Refining a nanobody against an archaeal RNA-processing protein

The target is an RNA-processing protein from an Altiarchaeales archaeon, or possibly one domain of it. Its sequence is: MQYISIPEERLGVLLKSKREIENKTGTKITVQDTQVSIDGDALNEWIARDIVEAIGSGFEPNIALTLLNENQIFELISIKDFSTSKKDFERRKSRIIGTKGKVIRNLERLTQTKIRVHDKTVGIIGSHEDVHLAKEAILSILSGSKHSTAYRMIEKELKRRELFEF

The binder is a 117-residue nanobody, which starts as: QVQLQESGGGLVQPGGSLRLSCAASGSVGFFQFKGWYRQAPGKQRELVAAIDIVGDTLYADSVKGRFTISRDNAKNTVYLQMNSLKPEDTAVYYCTAQGKPPSFSYWGQGTQVTVSS

Computed backbone of the complex, before any changes:
């Protein structure tokens, strides 16, 4: 049995998709307040926990459910781990989102991942290679690098991959 | 098709140690999970330890702190270090490599571990 807490404001989204998650993972999901318990075969519990955590981190259920697909992975980054104060936290969070979400959209386009910022976290869903690339870019921005530096890093790595594929 | 071969099982005294190895051969790709299950006589097969594609691990409560799963991706091999062995650890240990449910799974033939004074 697995246990996970999710933000209260995400419980409604989880509850609407609970039955579909249970059916597709072969698990039973119980929600009490903000605590979610997941019971089933141990590896099925592990996959269901990832889906639940993705919903809690801001992903729509249809996107979170893509974690059932082979080679789709989920990574979670704590923005607070980079912050020294509440004001610093809000500044770093704002840098990741960008004006009207432009930074998130650019990172998604360049890395072919799905990215959501919710509360204190940045969630990333995509292929193993793509998620690692997006994570490196996000960590760079959170550490203070310019957005253009992070974008150039992504483009350099994509060119490197093309050369190794020939 | 993937073939899994376990090694390292045997007879050991309580408090002893064993190291299980599982070598994969064939068309080896990315698996969401690699790990070890065990089955004692008259019991259902249970998870012992697993490692996922990103390197996160899961252990059964009964083995936490005593067993360590690790892998060597260059050799396509998964290891289970088993320390402080108890008679209740006696079982057939199966290596597995699995995709995401309800996807495919591959299993080894099993290796006997017997903890007896």
């Amino acid at each position: 049995m697995q246990y996970i807490s999710i933000p209260e404001e995400r419980l409604g989204v989880l509850l609407k998709s609970k039955r579909e998650i249970e059916n597709k993972t072969g698990t039973k999901i119980t929600v009490q307040d903000t605590q979610v318990s997941i019971d089933g075969d141990a590896l099925n519990e592990w996959i269901a926990r990832d889906i639940v955590e993705a919903i809690g981190s801001g992903f729509e259920p249809n996107i979170a459910l893509t974690l059932l697909n082979e080679n789709q992975i989920f990574e979670l980054i704590s923005i607070k781990d980079f912050s020294t104060s509440k004001k610093d936290f809000e500044r770093r969070k704002s840098r990741i989102i960008g004006t009207k979400g432009k930074v998130i959209r650019n990172l998604e386009r360049l890395t072919q991942t799905k990215i959501r910022v919710h509360d204190k976290t940045v969630g990333i869903i995509g292929s193993h290679e793509d998620v690692h690339l997006a994570k490196e870019a996000i960590l760079s921005i959170l550490s203070g690098s310019k957005h253009s530096t992070a974008y150039r890093m992504i483009e350099k790595e994509l060119k490197r991959r093309e050369l190794f594929e020939f | 098709q993937v073939q899994l071969q376990e090694s390292g099982g045997g007879l050991v005294q309580p408090g002893g140690s064993l190291r299980l190895s599982c070598a994969a051969s064939g068309s080896v790709g990315f698996f969401q999970f690699k790990g070890w299950y065990r089955q004692a006589p008259g019991k259902q097969r249970e998870l012992v330890a697993a490692i996922d594609i990103v390197g996160d691990t899961l252990y059964a409560d009964s083995v936490k702190g005593r067993f360590t799963i690790s892998r060597d991706n260059a050799k396509n091999t998964v290891y289970l270090q088993m320390n402080s062995l108890k008679p209740e650890d006696t079982a057939v240990y199966y290596c597995t490599a699995q995709g995401k449910p309800p996807s495919f799974s591959y299993w080894g033939q099993g290796t006997q571990v017997t903890v007896s004074s």

Residues are numbered sequentially along each chain, not by an antibody scheme. The site on the target includes a hydrophobic helical face (L43, W46, I47), a stretch from L67 to E75 that runs through a loop into a strand, and H128 on another helix. Nothing here has been tested in the laboratory: all structures and effects on binding are computed.

1. The first mutant changes I to H at position 53, in CDR2, and ranks far worse than the starting design, which remains the current lead. I53 rests against target H128, whereas the histidine mutant cannot be placed reliably on the target. A polar ring may be a poor substitute for that aliphatic contact.

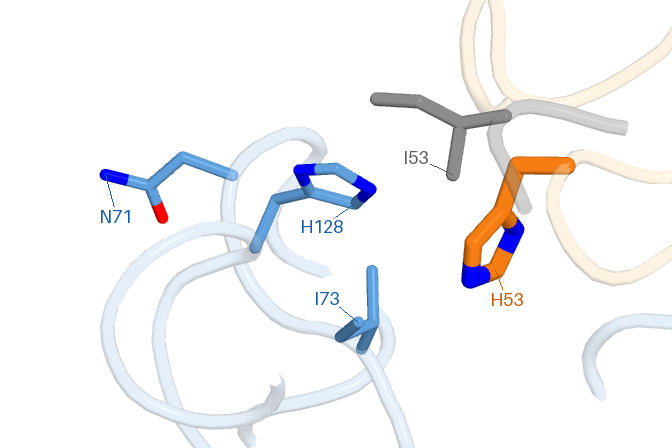
I to H at position 53, with the old side chain gray, the new one orange, and target N71, I73 and H128 blue. Throughout, dashed lines are the polar contacts of just the one model drawn; only those that persist from model to model count as bonds in the text.

2. Substituting F to G at position 33, in CDR1, gives a far worse ranking. F33 lies across target L43, W46 and I47, and without it no dependable complex is predicted. Glycine has no side chain to cover this hydrophobic face, so the ring is probably a main anchor.

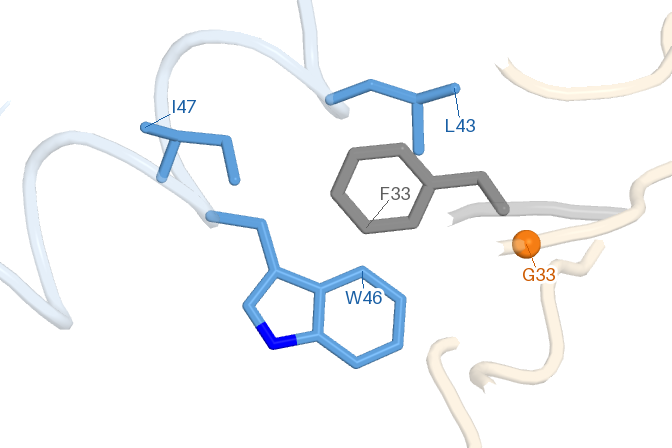
F to G at position 33, overlaid on the earlier pose, with target L43, W46 and I47.

3. With V to E at position 54, in CDR2, the design ranks far worse. Valine touches target I73, and the glutamate mutant has no well-defined binding mode. Burying a charge beside a hydrocarbon side chain is a likely cost.

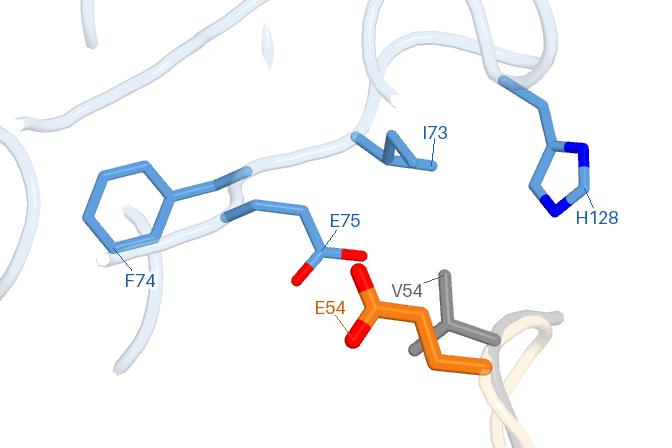
V to E at position 54, overlaid on the earlier pose, with target I73, F74, E75 and H128.

4. L to F at position 58, in CDR2, ranks worse. Leucine sits against target W46, while the mutant's placement is uncertain. Both side chains are hydrophobic, which suggests that size or shape matters beside this tryptophan.

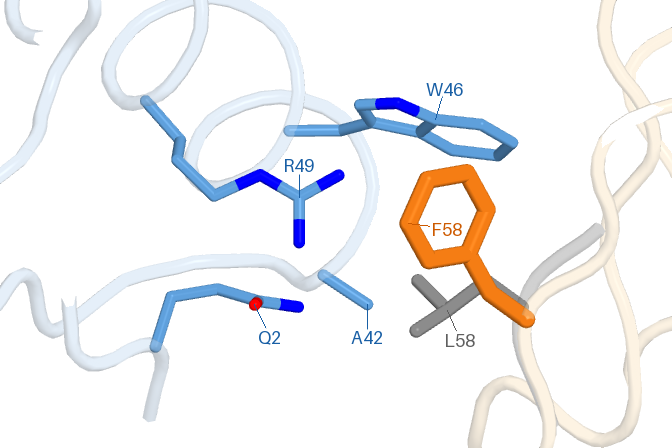
L to F at position 58, overlaid on the earlier pose, with target Q2, A42, W46 and R49.

5. This mutant combines F to I at position 30, D to F at position 56, L to R at position 58 and K to M at position 100. It ranks far worse, with no trustworthy complex. F30 and D56 contribute little contact, but L58 meets target W46. K100, in CDR3, lies against target I47 and L68 and hydrogen-bonds to the backbone of L67, N69 and Q72. Methionine cannot donate those bonds, a plausible cause, though no substitution is isolated.

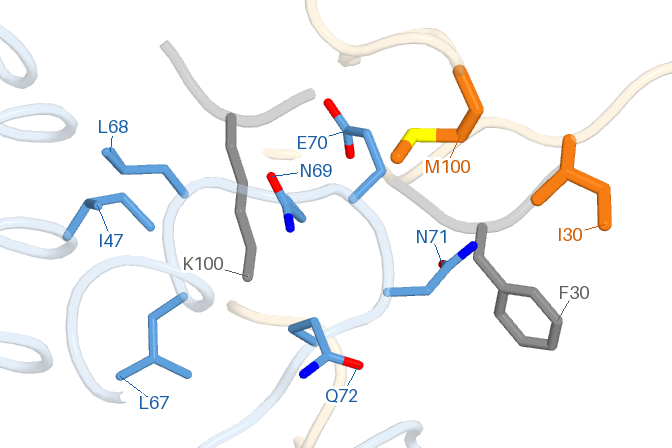
K to M at position 100 and F to I at position 30, overlaid on the earlier pose, with target I47 and L67 to Q72.

6. Changing D to N at position 56, in CDR2, ranks better and gives a new current lead. Either residue only grazes target W46, so the contacts do not explain the gain. Shedding a negative charge may help at a site with acidic residues.

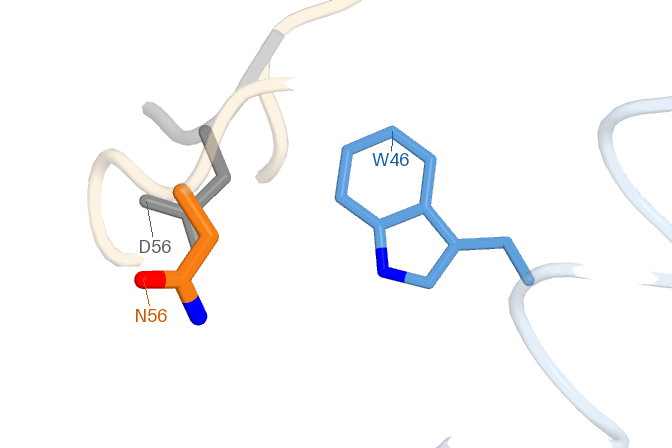
D to N at position 56, with target W46.

7. P to L at position 101, in CDR3, leaves the ranking about level and is not kept. Proline's packing against target L43 and N44 gives way to a hydrogen bond from the leucine's backbone to target E70. The loss and gain may roughly cancel.

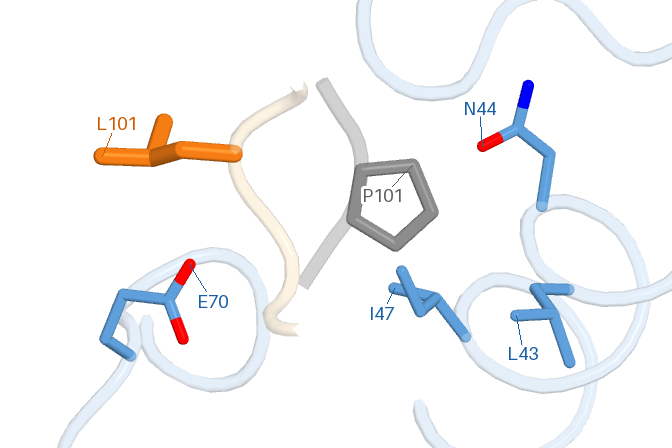
P to L at position 101, with target L43, N44, I47 and E70.

8. Together, A to W at position 50, I to V at position 51, I to M at position 53 and P to L at position 101 rank far worse. In the current lead, A50 contacts target W46 and I51 skims it, while I53 meets target H128 and P101 meets target L43 and N44. The mutant finds no convincing fit. A bulky tryptophan could crowd target W46, but the effects cannot be separated.

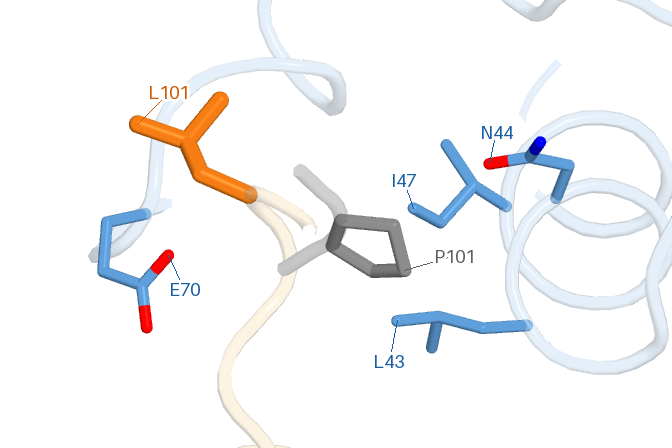
P to L at position 101, with target L43, N44, I47 and E70.

9. The mutant with V to G at position 54 ranks better and becomes the current lead. Valine's contact with target I73 is replaced by a hydrogen bond from the glycine backbone to target H132. Elsewhere, binder Q32 gains a hydrogen bond to the backbone of target N71, and binder N56 gains one to target E75. Unlike glutamate, glycine adds neither bulk nor charge, and may let CDR2 settle closer.

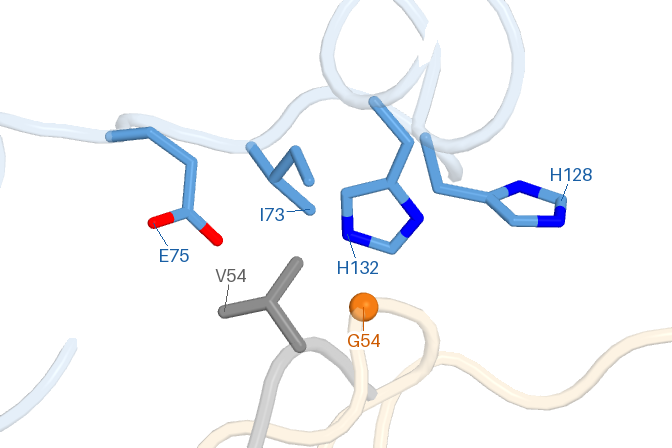
V to G at position 54, with target I73, E75, H128 and H132.

10. F to G at position 30, in CDR1, ranks better and is carried forward. By this stage F30 leans on target H128, whereas glycine makes no lasting contact. A lost contact does not itself explain the improvement, though a smaller, more flexible residue might ease the fit of its neighbours.

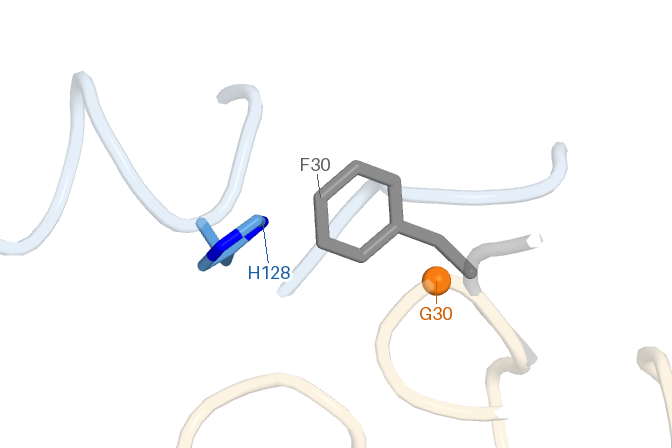
F to G at position 30, with target H128.

11. After D to Y at position 52, in CDR2, the ranking is far worse. Aspartate fits against target W46, but the tyrosine mutant has no reliable pose. There is probably too little room for a large ring.

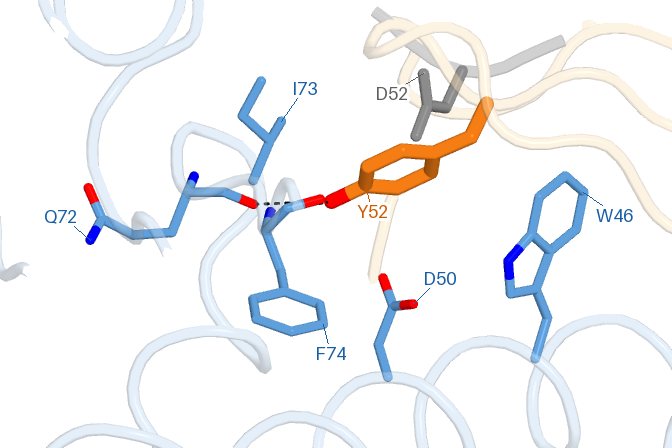
D to Y at position 52, with target W46, D50, Q72, I73 and F74.

12. P to L at position 101, now on a lead carrying G30, G54 and N56, ranks worse. Leucine trades proline's contact with target L43 for T25, N44 and I47. Binder Q32 also loses its bond to target N71, and binder K100 its packing against target N69. The same substitution is neutral in mutant 7, so its effect appears to depend on the surrounding sequence.

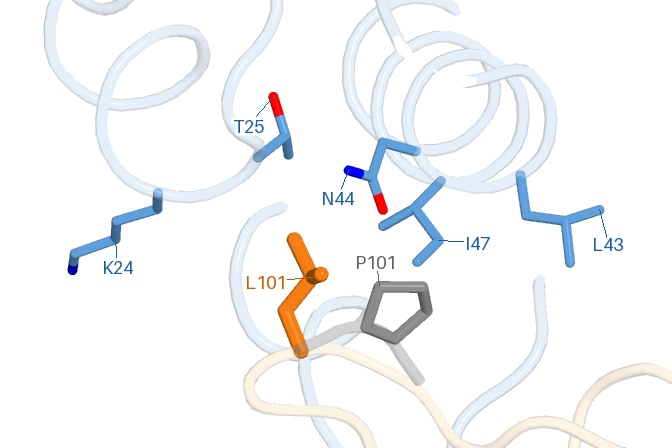
P to L at position 101, with target K24, T25, L43, N44 and I47.

13. Substituting Q to F at position 32, in CDR1, ranks worse. The ring reaches target I47 and I73 but gives up glutamine's hydrogen bond to the target N71 backbone. Target L43 gains contact with the binder's framework residue L47 and loses it with binder P101. The new packing apparently does not repay these losses.

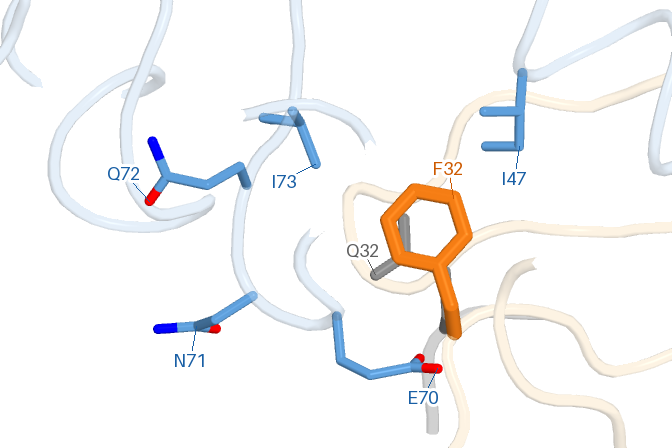
Q to F at position 32, with target I47 and E70 to I73.

14. A mutant with I to Y at position 51, I to L at position 53, N to S at position 56 and P to M at position 101 ranks far worse. Position 51 still only brushes target W46. L53 keeps target H128, bonds to it through its own backbone and adds target I73, while M101 exchanges target L43 for a backbone bond to target E70. However, S56 loses the bond to target E75 and most contact with W46, binder Q32 loses target N71, and binder D52 comes close to target D50. Lost hydrogen bonds and charge repulsion may outweigh the gains, with no single substitution identifiable as the cause.

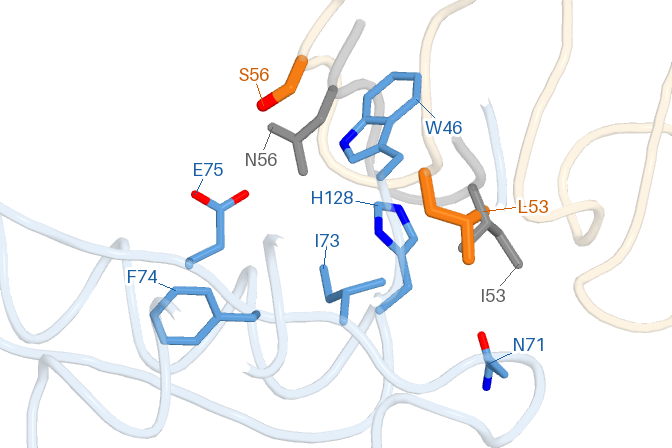
I to L at position 53 and N to S at position 56, with target W46, I73, E75 and H128.

15. Combining Q to F at position 32, D to N at position 52, G to S at position 99 and P to L at position 101 ranks better, and all are kept. F32 gives up target N71 but lies against target E70 and I73, its backbone hydrogen-bonding to E70. L101 moves from target L43 to T25 and I47, as binder L47 picks up L43 and binder K100 loses packing against target N69. N52 stays against target W46, and position 99 remains at the fringe of target E70. F32 and L101 each rank worse alone on this lead, so they may complement each other, or the gain may come from S99 or from removing a negative charge near target D50.

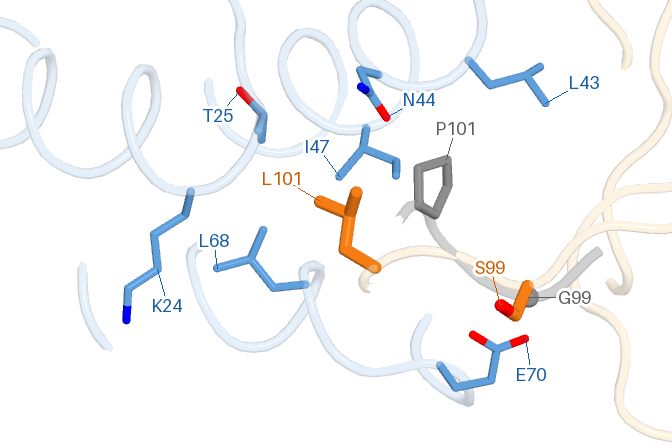
P to L at position 101 and G to S at position 99, with target T25, L43, I47 and E70.

Mutant 15 is the best design overall, ranking far better than the start with a confidently predicted interface. It carries G30, F32, N52, G54, N56, S99 and L101: QVQLQESGGGLVQPGGSLRLSCAASGSVGGFFFKGWYRQAPGKQRELVAAINIGGNTLYADSVKGRFTISRDNAKNTVYLQMNSLKPEDTAVYYCTAQSKLPSFSYWGQGTQVTVSS

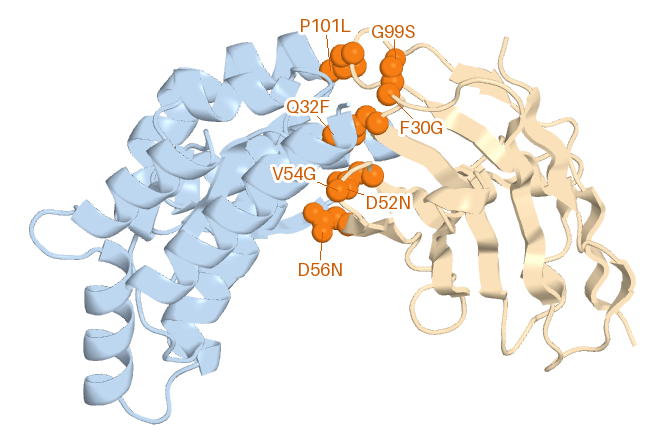
The final complex, with the target pale blue, the binder pale orange and the side chains that differ from the start as orange spheres.

For this target, the predictions favor hydrophobic cover of the L43, W46 and I47 face, supplied by the binder's aromatic F33 and aliphatic L47 and L58. They also favor keeping lysine at position 100 to bond with the backbone around the target's loop, and isoleucine at 53 against target H128. Neutral asparagine suits position 56, where it reaches target E75, and glycine suits 30 and 54. F32, N52, S99 and L101 are supported only as a set.

The changes to avoid, on these predictions, are stripping the ring from binder position 33, placing histidine at 53 or a negative charge at 54, and putting bulky rings at 52 or 58, beside target W46.